Student: How does a binder grip a surface that mixes acids, bases and oily side chains? The target is a Pseudomonas phage tail assembly chaperone, or possibly one domain of it.

Target: MVARPSLNISLISALTVSTAEASARKAEAIERAWRSKMLESTQWLVIRDNEEMDMGEGTTLSAEQFKELLAYRQGLRDWPSTADFPNAEYRPVEPGWLEPVLQEHK

Starting nanobody: QVQLVESGGGLVQAGGSLRLSCAASGSIDSIELIGWYRQAPGKQRDFLAVIFDDGLKFYADSVKGRFTISRDNAKNTAYLQMNSLKVEDTAVYYCAARDSDDSKKRYWGQGTQVTVSS

A model of the two together, with the target as the first chain:
């Protein structure tokens, strides 16, 4: 009996791991880019609030909105260190008021 | 009406520590947050740290890891513990409070000078 050639299980496993590693690195890059974009796009709200504290007219964000903004931005800073990173399904959740405000600022 | 009085400023060598206090009085039940700011000569007043009535805290990147905000509800006092002080931390330090119901109402203390010498 002549044994037929068979696929090397170690080679198949190594190819499977290499493809999975490439996909994981791509997902991490996407999530880091998204995180950076959101930190950059929300920075002006922090700067505006700081400037408004010096002015006589009060702040545009309520104290609760300011808390939500700071918590969201901290969540973004911490995102790469969380157990769910880089699964986009588990991104920090933005406050509901934020998207309309960012659109108006453009 | 809310009054805020800062204390604890002074002269300290670089690498040293200071603790600032912000004592609040008056109609403080409506205050949602207390924050710390500083103003160096010729510069805009900058945000440093905030503590909310539920105990959540946030810091500016420039002071994270060196400064700690806390509060003592029994004394209606917020604190800023400042460690590893640098010459660039030299400024007048102000506390501020914000009303939970009216974002137009905010209160400032008179400020306390912190001077860090090399």
């Amino acid at each position: 009996m002549v044994a037929r050639p068979s696929l090397n299980i170690s080679l198949i496993s190594a190819l499977t791991v290499s493809t999975a590693e490439a996909s994981a690195r791509k997902a991490e890059a996407i999530e880091r880019a998204w995180r950076s974009k959101m930190l950059e796009s929300t920075q002006w709200l922090v700067i505006r609030d700081n400037e408004e504290m010096d002015m006589g007219e009060g702040t545009t964000l309520s104290a609760e909105q300011f808390k939500e903004l700071l918590a969201y931005r901290q969540g973004l800073r911490d995102w790469p260190s969380t157990a769910d990173f880089p699964n986009a399904e588990y991104r920090p959740v933005e406050p509901g008021w934020l998207e309309p405000v960012l659109q108006e600022h453009k | 009406q809310v009054q805020l009085v800062e204390s604890g400023g002074g002269l300290v060598q670089a690498g040293g520590s200071l603790r600032l206090s912000c004592a609040a009085s008056g109609s403080i039940d409506s205050i949602e947050l207390i924050g710390w700011y500083r103003q160096a000569p010729g510069k805009q007043r900058d945000f440093l740290a905030v503590i909310f009535d539920d105990g959540l805290k946030f810091y500016a990147d420039s002071v994270k890891g060196r400064f700690t905000i806390s509060r003592d509800n029994a004394k209606n006092t917020a604190y800023l513990q400042m460690n590893s002080l640098k010459v660039e931390d030299t400024a007048v330090y102000y506390c501020a409070a914000r009303d939970s119901d009216d974002s137009k109402k905010r209160y400032w203390g008179q400020g306390t000078q912190v001077t860090v010498s090399s």

Tutor: It has to pair charges while covering nonpolar surface. The target's helices present acidic Asp49, basic Lys67 and Arg77, and nonpolar Met53, Phe66 and Leu70, with a loop from Gly56 to Ser62 between them. Numbering is sequential along each chain, with no antibody scheme. Every structure and binding effect here is computed, not measured.

Student: The first step is L56M+R98K. How does it fare?

Tutor: Predicted affinity falls sharply. In CDR2, Leu56 rests against the target's Lys67, which methionine only grazes. In CDR3, Arg98 forms a salt bridge with the target's Asp49 and lies against Met53 and Phe66. Lysine keeps the bridge and gains the target's Thr59 but loses Phe66, so charge alone may not be enough.

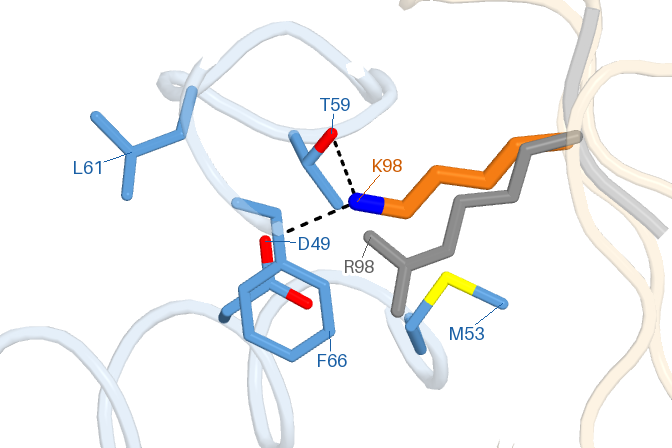
R98K near target Asp49, Met53 and Phe66, with the old side chain gray, the new one orange and target residues blue. Dashes in these pictures mark polar contacts in a single prediction; the text goes by what most predictions agree on, which may be fewer bonds.

Student: What about D54L+S103G?

Tutor: This is a much poorer predicted binder. The binder's Asp54, in CDR2, pairs with the target's Lys67, and uncharged leucine finds no lasting partner. Ser103 in CDR3 hydrogen-bonds to the target's Thr59 backbone, while glycine makes only glancing contact, perhaps because it loosens the loop.

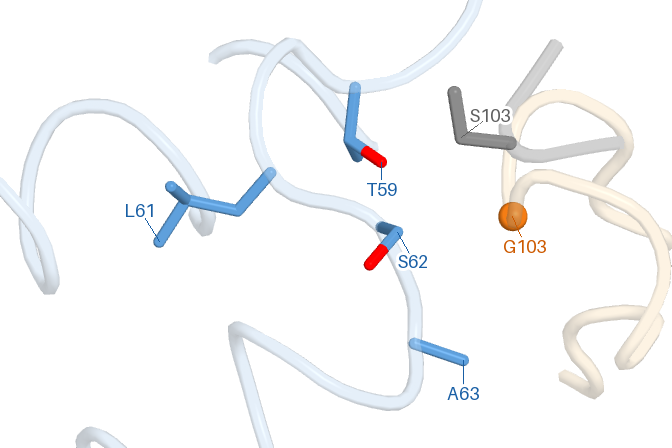
S103G beside target Thr59 and Ala63.

Student: And R98E+S103L?

Tutor: It is predicted to weaken binding greatly. No reliable pose emerges, so the new contacts are unknown. Glutamate would plausibly repel the target's Asp49, and leucine puts bulk where serine approaches the target's loop.

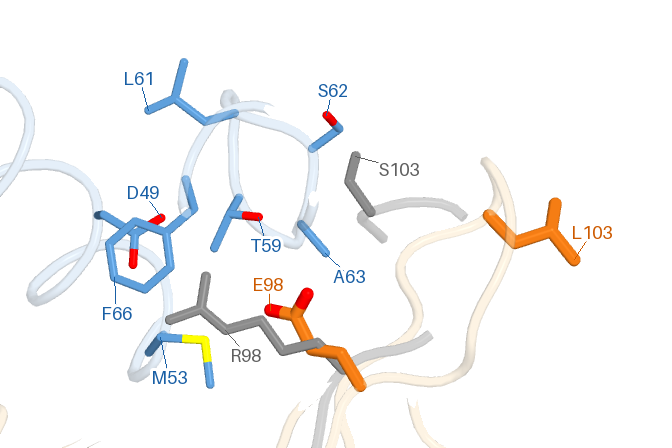
R98E+S103L overlaid on the working design's pose, near target Asp49 and Thr59.

Student: What does F52Y+R98Y do?

Tutor: Predicted affinity decreases steeply, again without a dependable pose. Phe52 in CDR2 lies against the target's Lys67, and tyrosine adds a hydroxyl to accommodate. At 98, a neutral ring cannot supply the salt bridge to the target's Asp49.

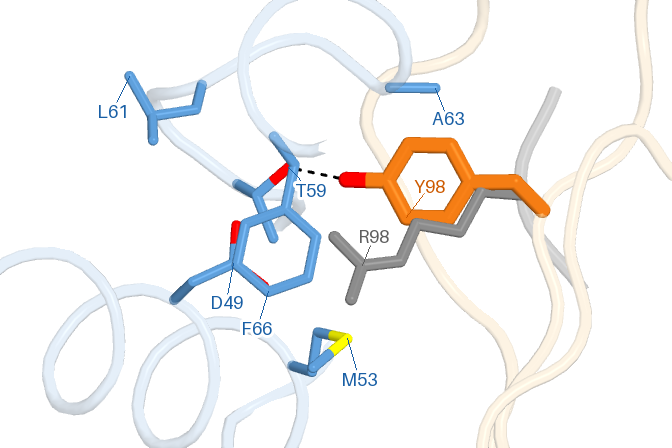
R98Y near target Asp49, Met53 and Phe66.

Student: How about F52R+R106F?

Tutor: The result is a far poorer predicted binder, with its placement uncertain. Arginine at 52 would bring positive charge beside the target's Lys67. Arg106 in CDR3 hydrogen-bonds to the backbone of the target's Met53 and Met55, which a phenyl ring cannot do. Either change could be responsible.

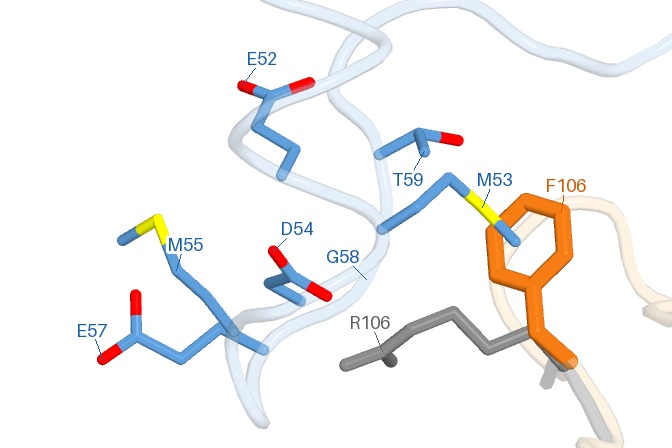
R106F overlaid on the working design's pose, near target Met53 and Met55.

Student: What happens with F58Y+K104R?

Tutor: Predicted affinity rises, and this becomes the working design. Phe58 in CDR2 lies on the target's Leu70, Ala71 and Gln74. Tyrosine keeps Leu70 and Gln74 and reaches Arg73 and Arg77, hydrogen-bonding to both. In CDR3, Lys104 leans on the target's Glu57, which arginine merely brushes. The tyrosine looks the likelier contributor, since it suits a nonpolar patch with a polar rim, but neither change appears alone.

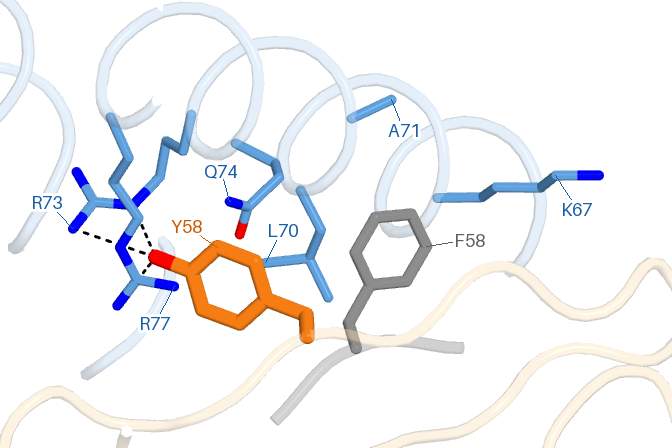
F58Y among target Leu70, Arg73, Gln74 and Arg77.

Student: From there, what about Y58F+R98Y?

Tutor: A large fall in predicted affinity follows, and no pose can be trusted. Phenylalanine lacks the hydroxyl for the target's Arg73 and Arg77, and tyrosine lacks the charge for Asp49. The starting design has a credible pose with Phe58, so suspicion rests more on position 98.

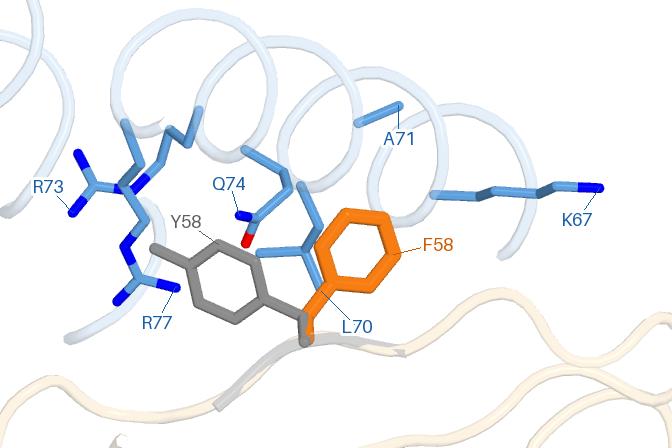
Y58F overlaid on the working design's pose, near target Arg73 and Arg77.

Student: And F52A+Y59V?

Tutor: This is a better predicted binder, and both CDR2 changes carry forward. Phe52 by now touches the target's Phe66, Lys67 and Leu70, while alanine keeps only Lys67. However, Glu32 in CDR1 gains a salt bridge to that lysine, and the binder's Leu33 settles against it and Ala63. Removing the ring may let CDR1 approach. Position 59 bonds to the target's Arg77 through its backbone, which valine preserves.

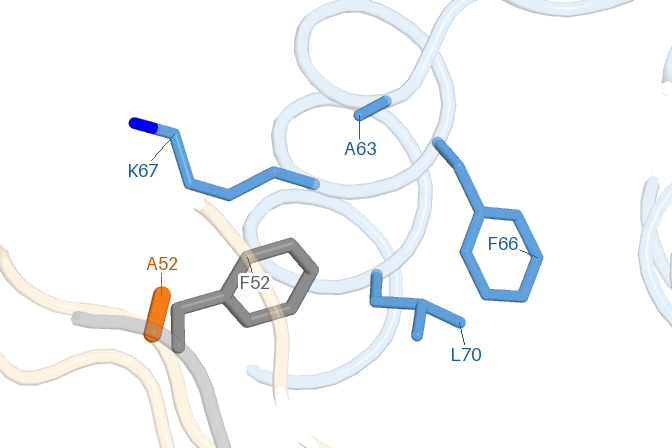
F52A near target Phe66, Lys67 and Leu70.

Student: What does Y58Q+S103T give?

Tutor: Predicted affinity drops a long way, leaving no convincing pose. Glutamine can hydrogen-bond but has no ring to lay over the target's Leu70. Threonine keeps serine's hydroxyl, though its extra methyl might crowd the target's Thr59.

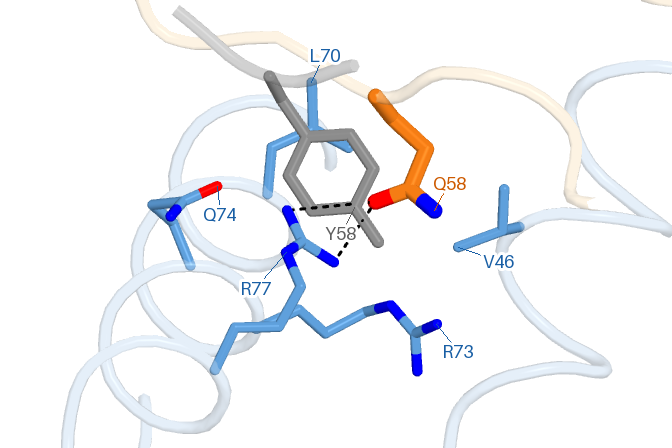
Y58Q near target Leu70, Arg73 and Arg77.

Student: How does Y58F+R98E compare?

Tutor: It is predicted to weaken binding severely, and the complex is too uncertain to read. The hydroxyl serving the target's arginines is gone, and an acid would face the target's Asp49, probably turning attraction into repulsion.

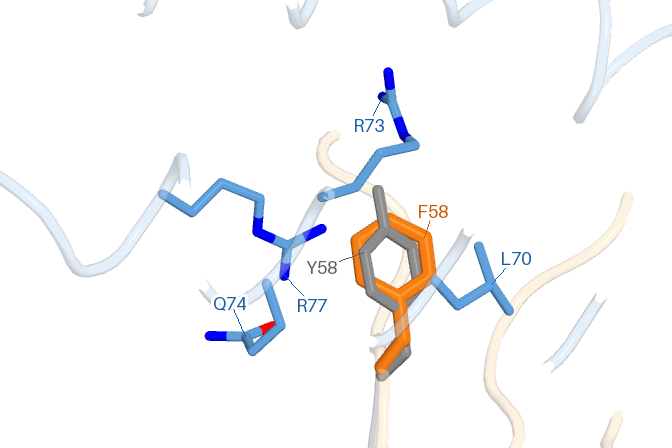
Y58F overlaid on the working design's pose, beside target Leu70, Arg73 and Arg77.

Student: What about L33H+S100E?

Tutor: Predicted affinity is essentially unchanged, and the working design stays. Leu33 in CDR1 sits against the target's Ala63 and Lys67, which histidine only skims. Position 100 in CDR3 hardly reaches the target's Ala63 as serine or glutamate. Small gains by the binder's Arg98 and Arg106 may offset the looser fit.

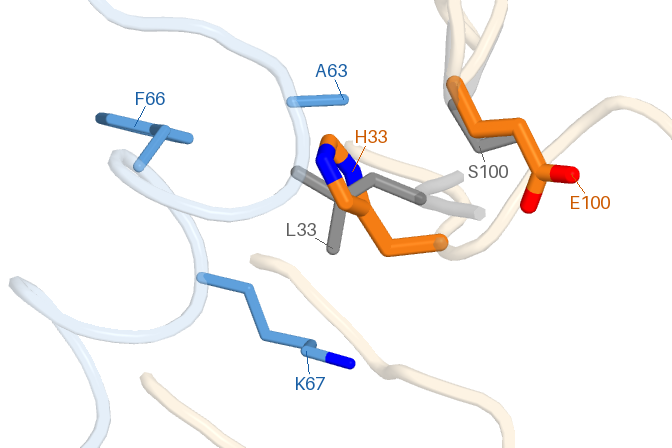
L33H+S100E near target Ala63, Phe66 and Lys67.

Student: And A52D+R106L?

Tutor: That makes a much poorer predicted binder. The new aspartate pairs with the target's Lys67, but the binder's Asp54 loses its own bridge to that lysine, so one pairing merely replaces another. The binder's Leu56 also leaves the target's Leu70. Leucine at 106 stays against the target's Met53 but gives up arginine's hydrogen bonds to the backbone of Glu52, Met53 and Met55. The two effects cannot be separated.

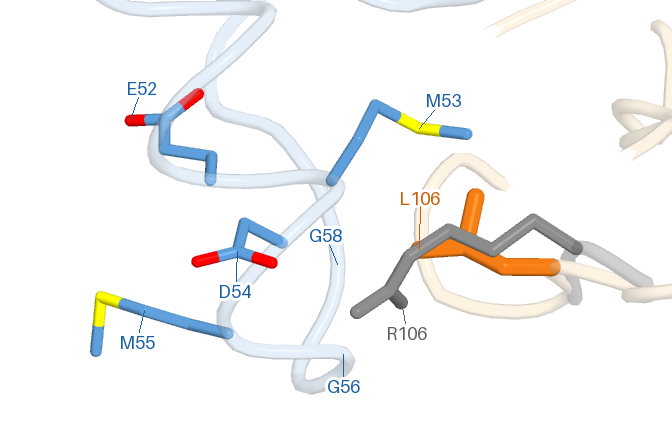
R106L near target Glu52, Met53 and Met55.

Student: What comes of E32N+R98Q?

Tutor: Predicted affinity decreases greatly, with no reliable pose. The binder's Glu32 lies near the target's like-charged Glu64, so a neutral amide might ease repulsion, but it cannot keep the salt bridge to Lys67. Glutamine at 98 likewise forfeits the bridge to the target's Asp49.

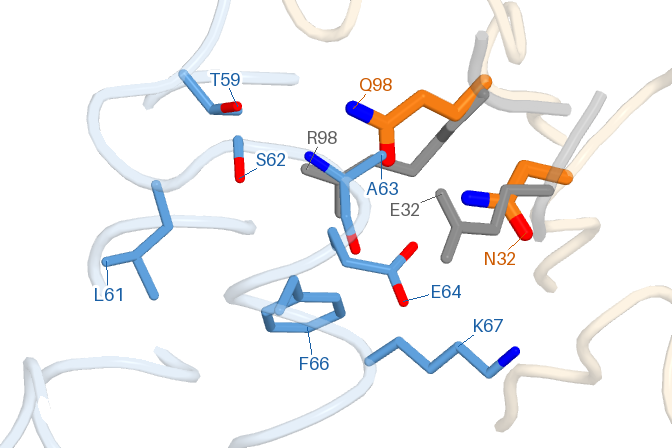
E32N+R98Q near target Glu64, Phe66 and Lys67.

Student: How about E32H+L56D?

Tutor: This pair is predicted to weaken binding heavily, and its placement is unresolved. Histidine removes an acidic partner of the target's Lys67. The binder's Leu56 covers the target's Lys67, Leu70 and Ala71, a largely nonpolar stretch where burying aspartate would probably be costly.

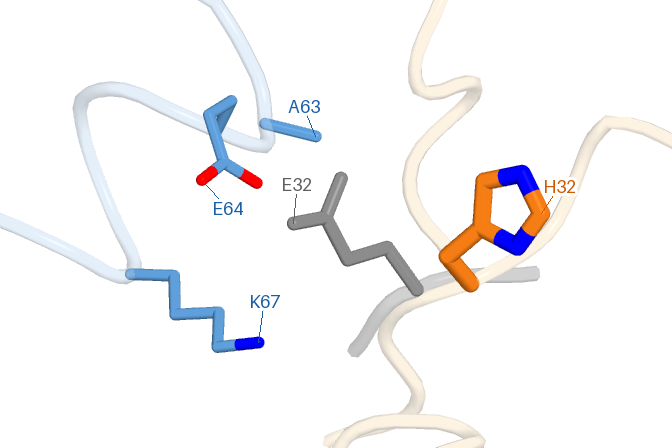
E32H near target Ala63, Glu64 and Lys67.

Student: What does Y58F+R98Y do now that Ala52 and Val59 are in place?

Tutor: Once more predicted affinity falls steeply, and no credible pose appears. The altered CDR2 apparently cannot make up for removing both the hydroxyl at the target's arginines and the charge at its Asp49.

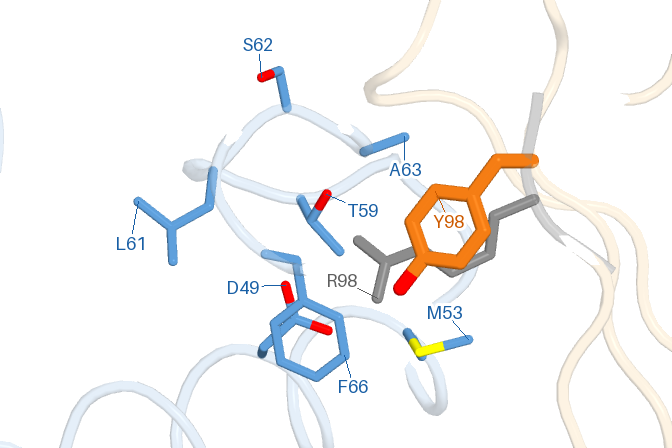
R98Y beside target Asp49, Met53 and Phe66.

Student: And L56F+R98I?

Tutor: It is a far poorer predicted binder. Phenylalanine covers the same target residues as Leu56. Isoleucine, though, touches only the target's Ala63, abandoning Asp49, Met53 and Phe66, which makes it the likelier cause. The binder's Tyr58 and Ser103 also lose hydrogen bonds to the target's Arg77 and Thr59, although Arg104 gains bonds to the target's loop.

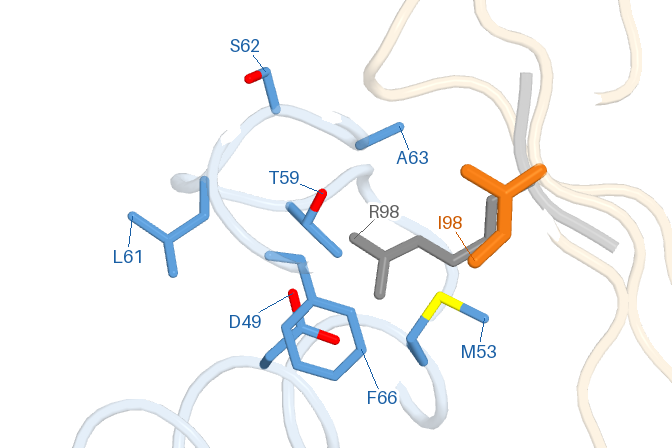
R98I near target Asp49, Met53, Ala63 and Phe66.

Student: What happens with D53P+R106G?

Tutor: Predicted affinity increases, and this becomes the working design. Asp53 in CDR2 scarcely touches the target's Lys67, and proline makes no lasting contact. Glycine gives up all of Arg106's hydrogen bonds to the target's backbone. Elsewhere, the binder's Leu33 trades the target's Ala63 for Phe66, and framework Arg45 gains a backbone hydrogen bond with the target's Asp54. The contacts do not readily explain the gain, though proline and glycine could reshape their loops. Arg106 is evidently dispensable here, so its lost bonds need not explain the earlier setbacks.

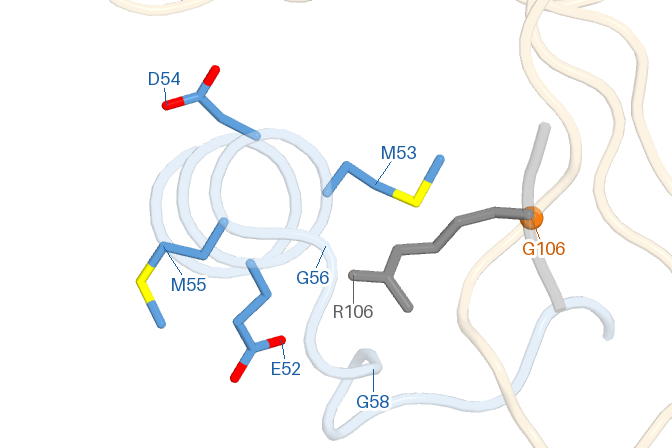
R106G near target Glu52, Met53 and Met55.

Student: What about R98S+D99N?

Tutor: Predicted affinity falls dramatically, and there is no trustworthy pose. Serine is too short and lacks the charge to replace Arg98, which now hydrogen-bonds to the target's Thr59 as well as engaging Asp49, Met53 and Phe66. Its CDR3 neighbor Asp99 only brushes the target's Ala63, though asparagine could still disturb the loop.

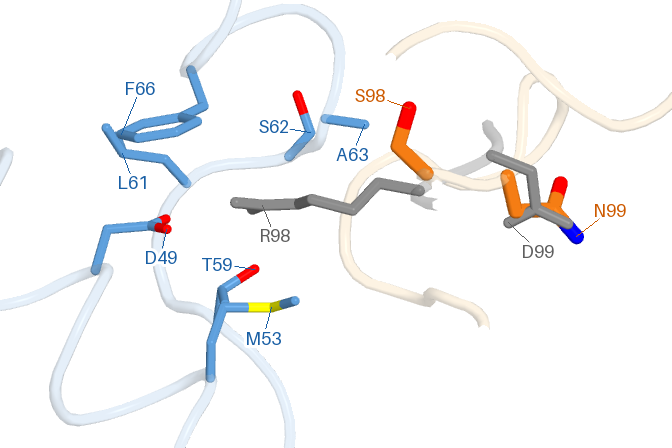
R98S+D99N overlaid on the working design's pose, near target Asp49, Met53 and Thr59.

Student: Which design is best overall?

Tutor: The one carrying F52A+D53P+Y58F's reverse, F58Y, together with Y59V+K104R+R106G. It is a far better predicted binder than the starting nanobody, and its modelled interface is confident.

Final design: QVQLVESGGGLVQAGGSLRLSCAASGSIDSIELIGWYRQAPGKQRDFLAVIAPDGLKYVADSVKGRFTISRDNAKNTAYLQMNSLKVEDTAVYYCAARDSDDSRKGYWGQGTQVTVSS

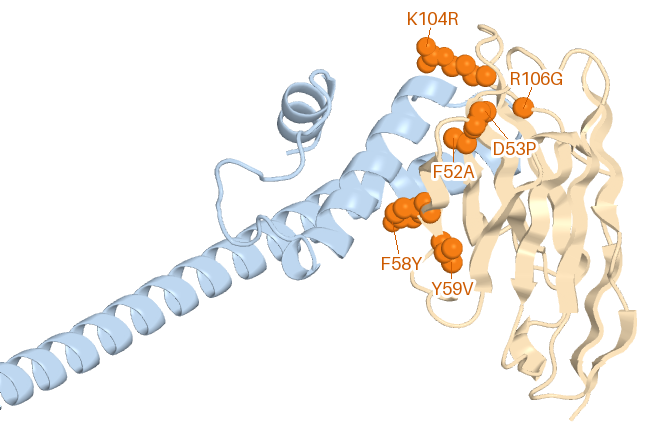
The final complex, with the target pale blue, the binder pale orange and side chains that differ from the start as orange spheres.

Student: So what does this target want from a binder?

Tutor: The predictions favor arginine at 98, pairing with the target's Asp49 while lying against Met53 and Phe66. Every variant replacing it fares far worse, even with lysine, although each carries a second change. They also favor tyrosine at 58, with its ring on the target's Leu70 and its hydroxyl toward Arg73 and Arg77.

Around the target's Lys67, the preferred arrangement has acids at binder positions 32 and 54, a small alanine at 52 and nonpolar leucine at 56. In CDR3, Arg104 ends up along the target's loop, bonding to the backbone of Thr59 and Thr60. Proline at 53 and glycine at 106 are favored as a pair, without direct contacts.

The framework contributes too, though no step varies it. Tyr37 and Trp108 cover the target's Met53, Arg45 and Phe47 bond through backbone to its Asn50, and Asp61 pairs with its Arg77.

The predictions argue against neutralizing or reversing the charge at 98, putting an acid on the nonpolar patch under 56, or adding an acid at 52 that competes for the target's Lys67. Replacing Ser103 also appears only in poorer variants. Since all changes come in pairs, each single-position preference remains an inference.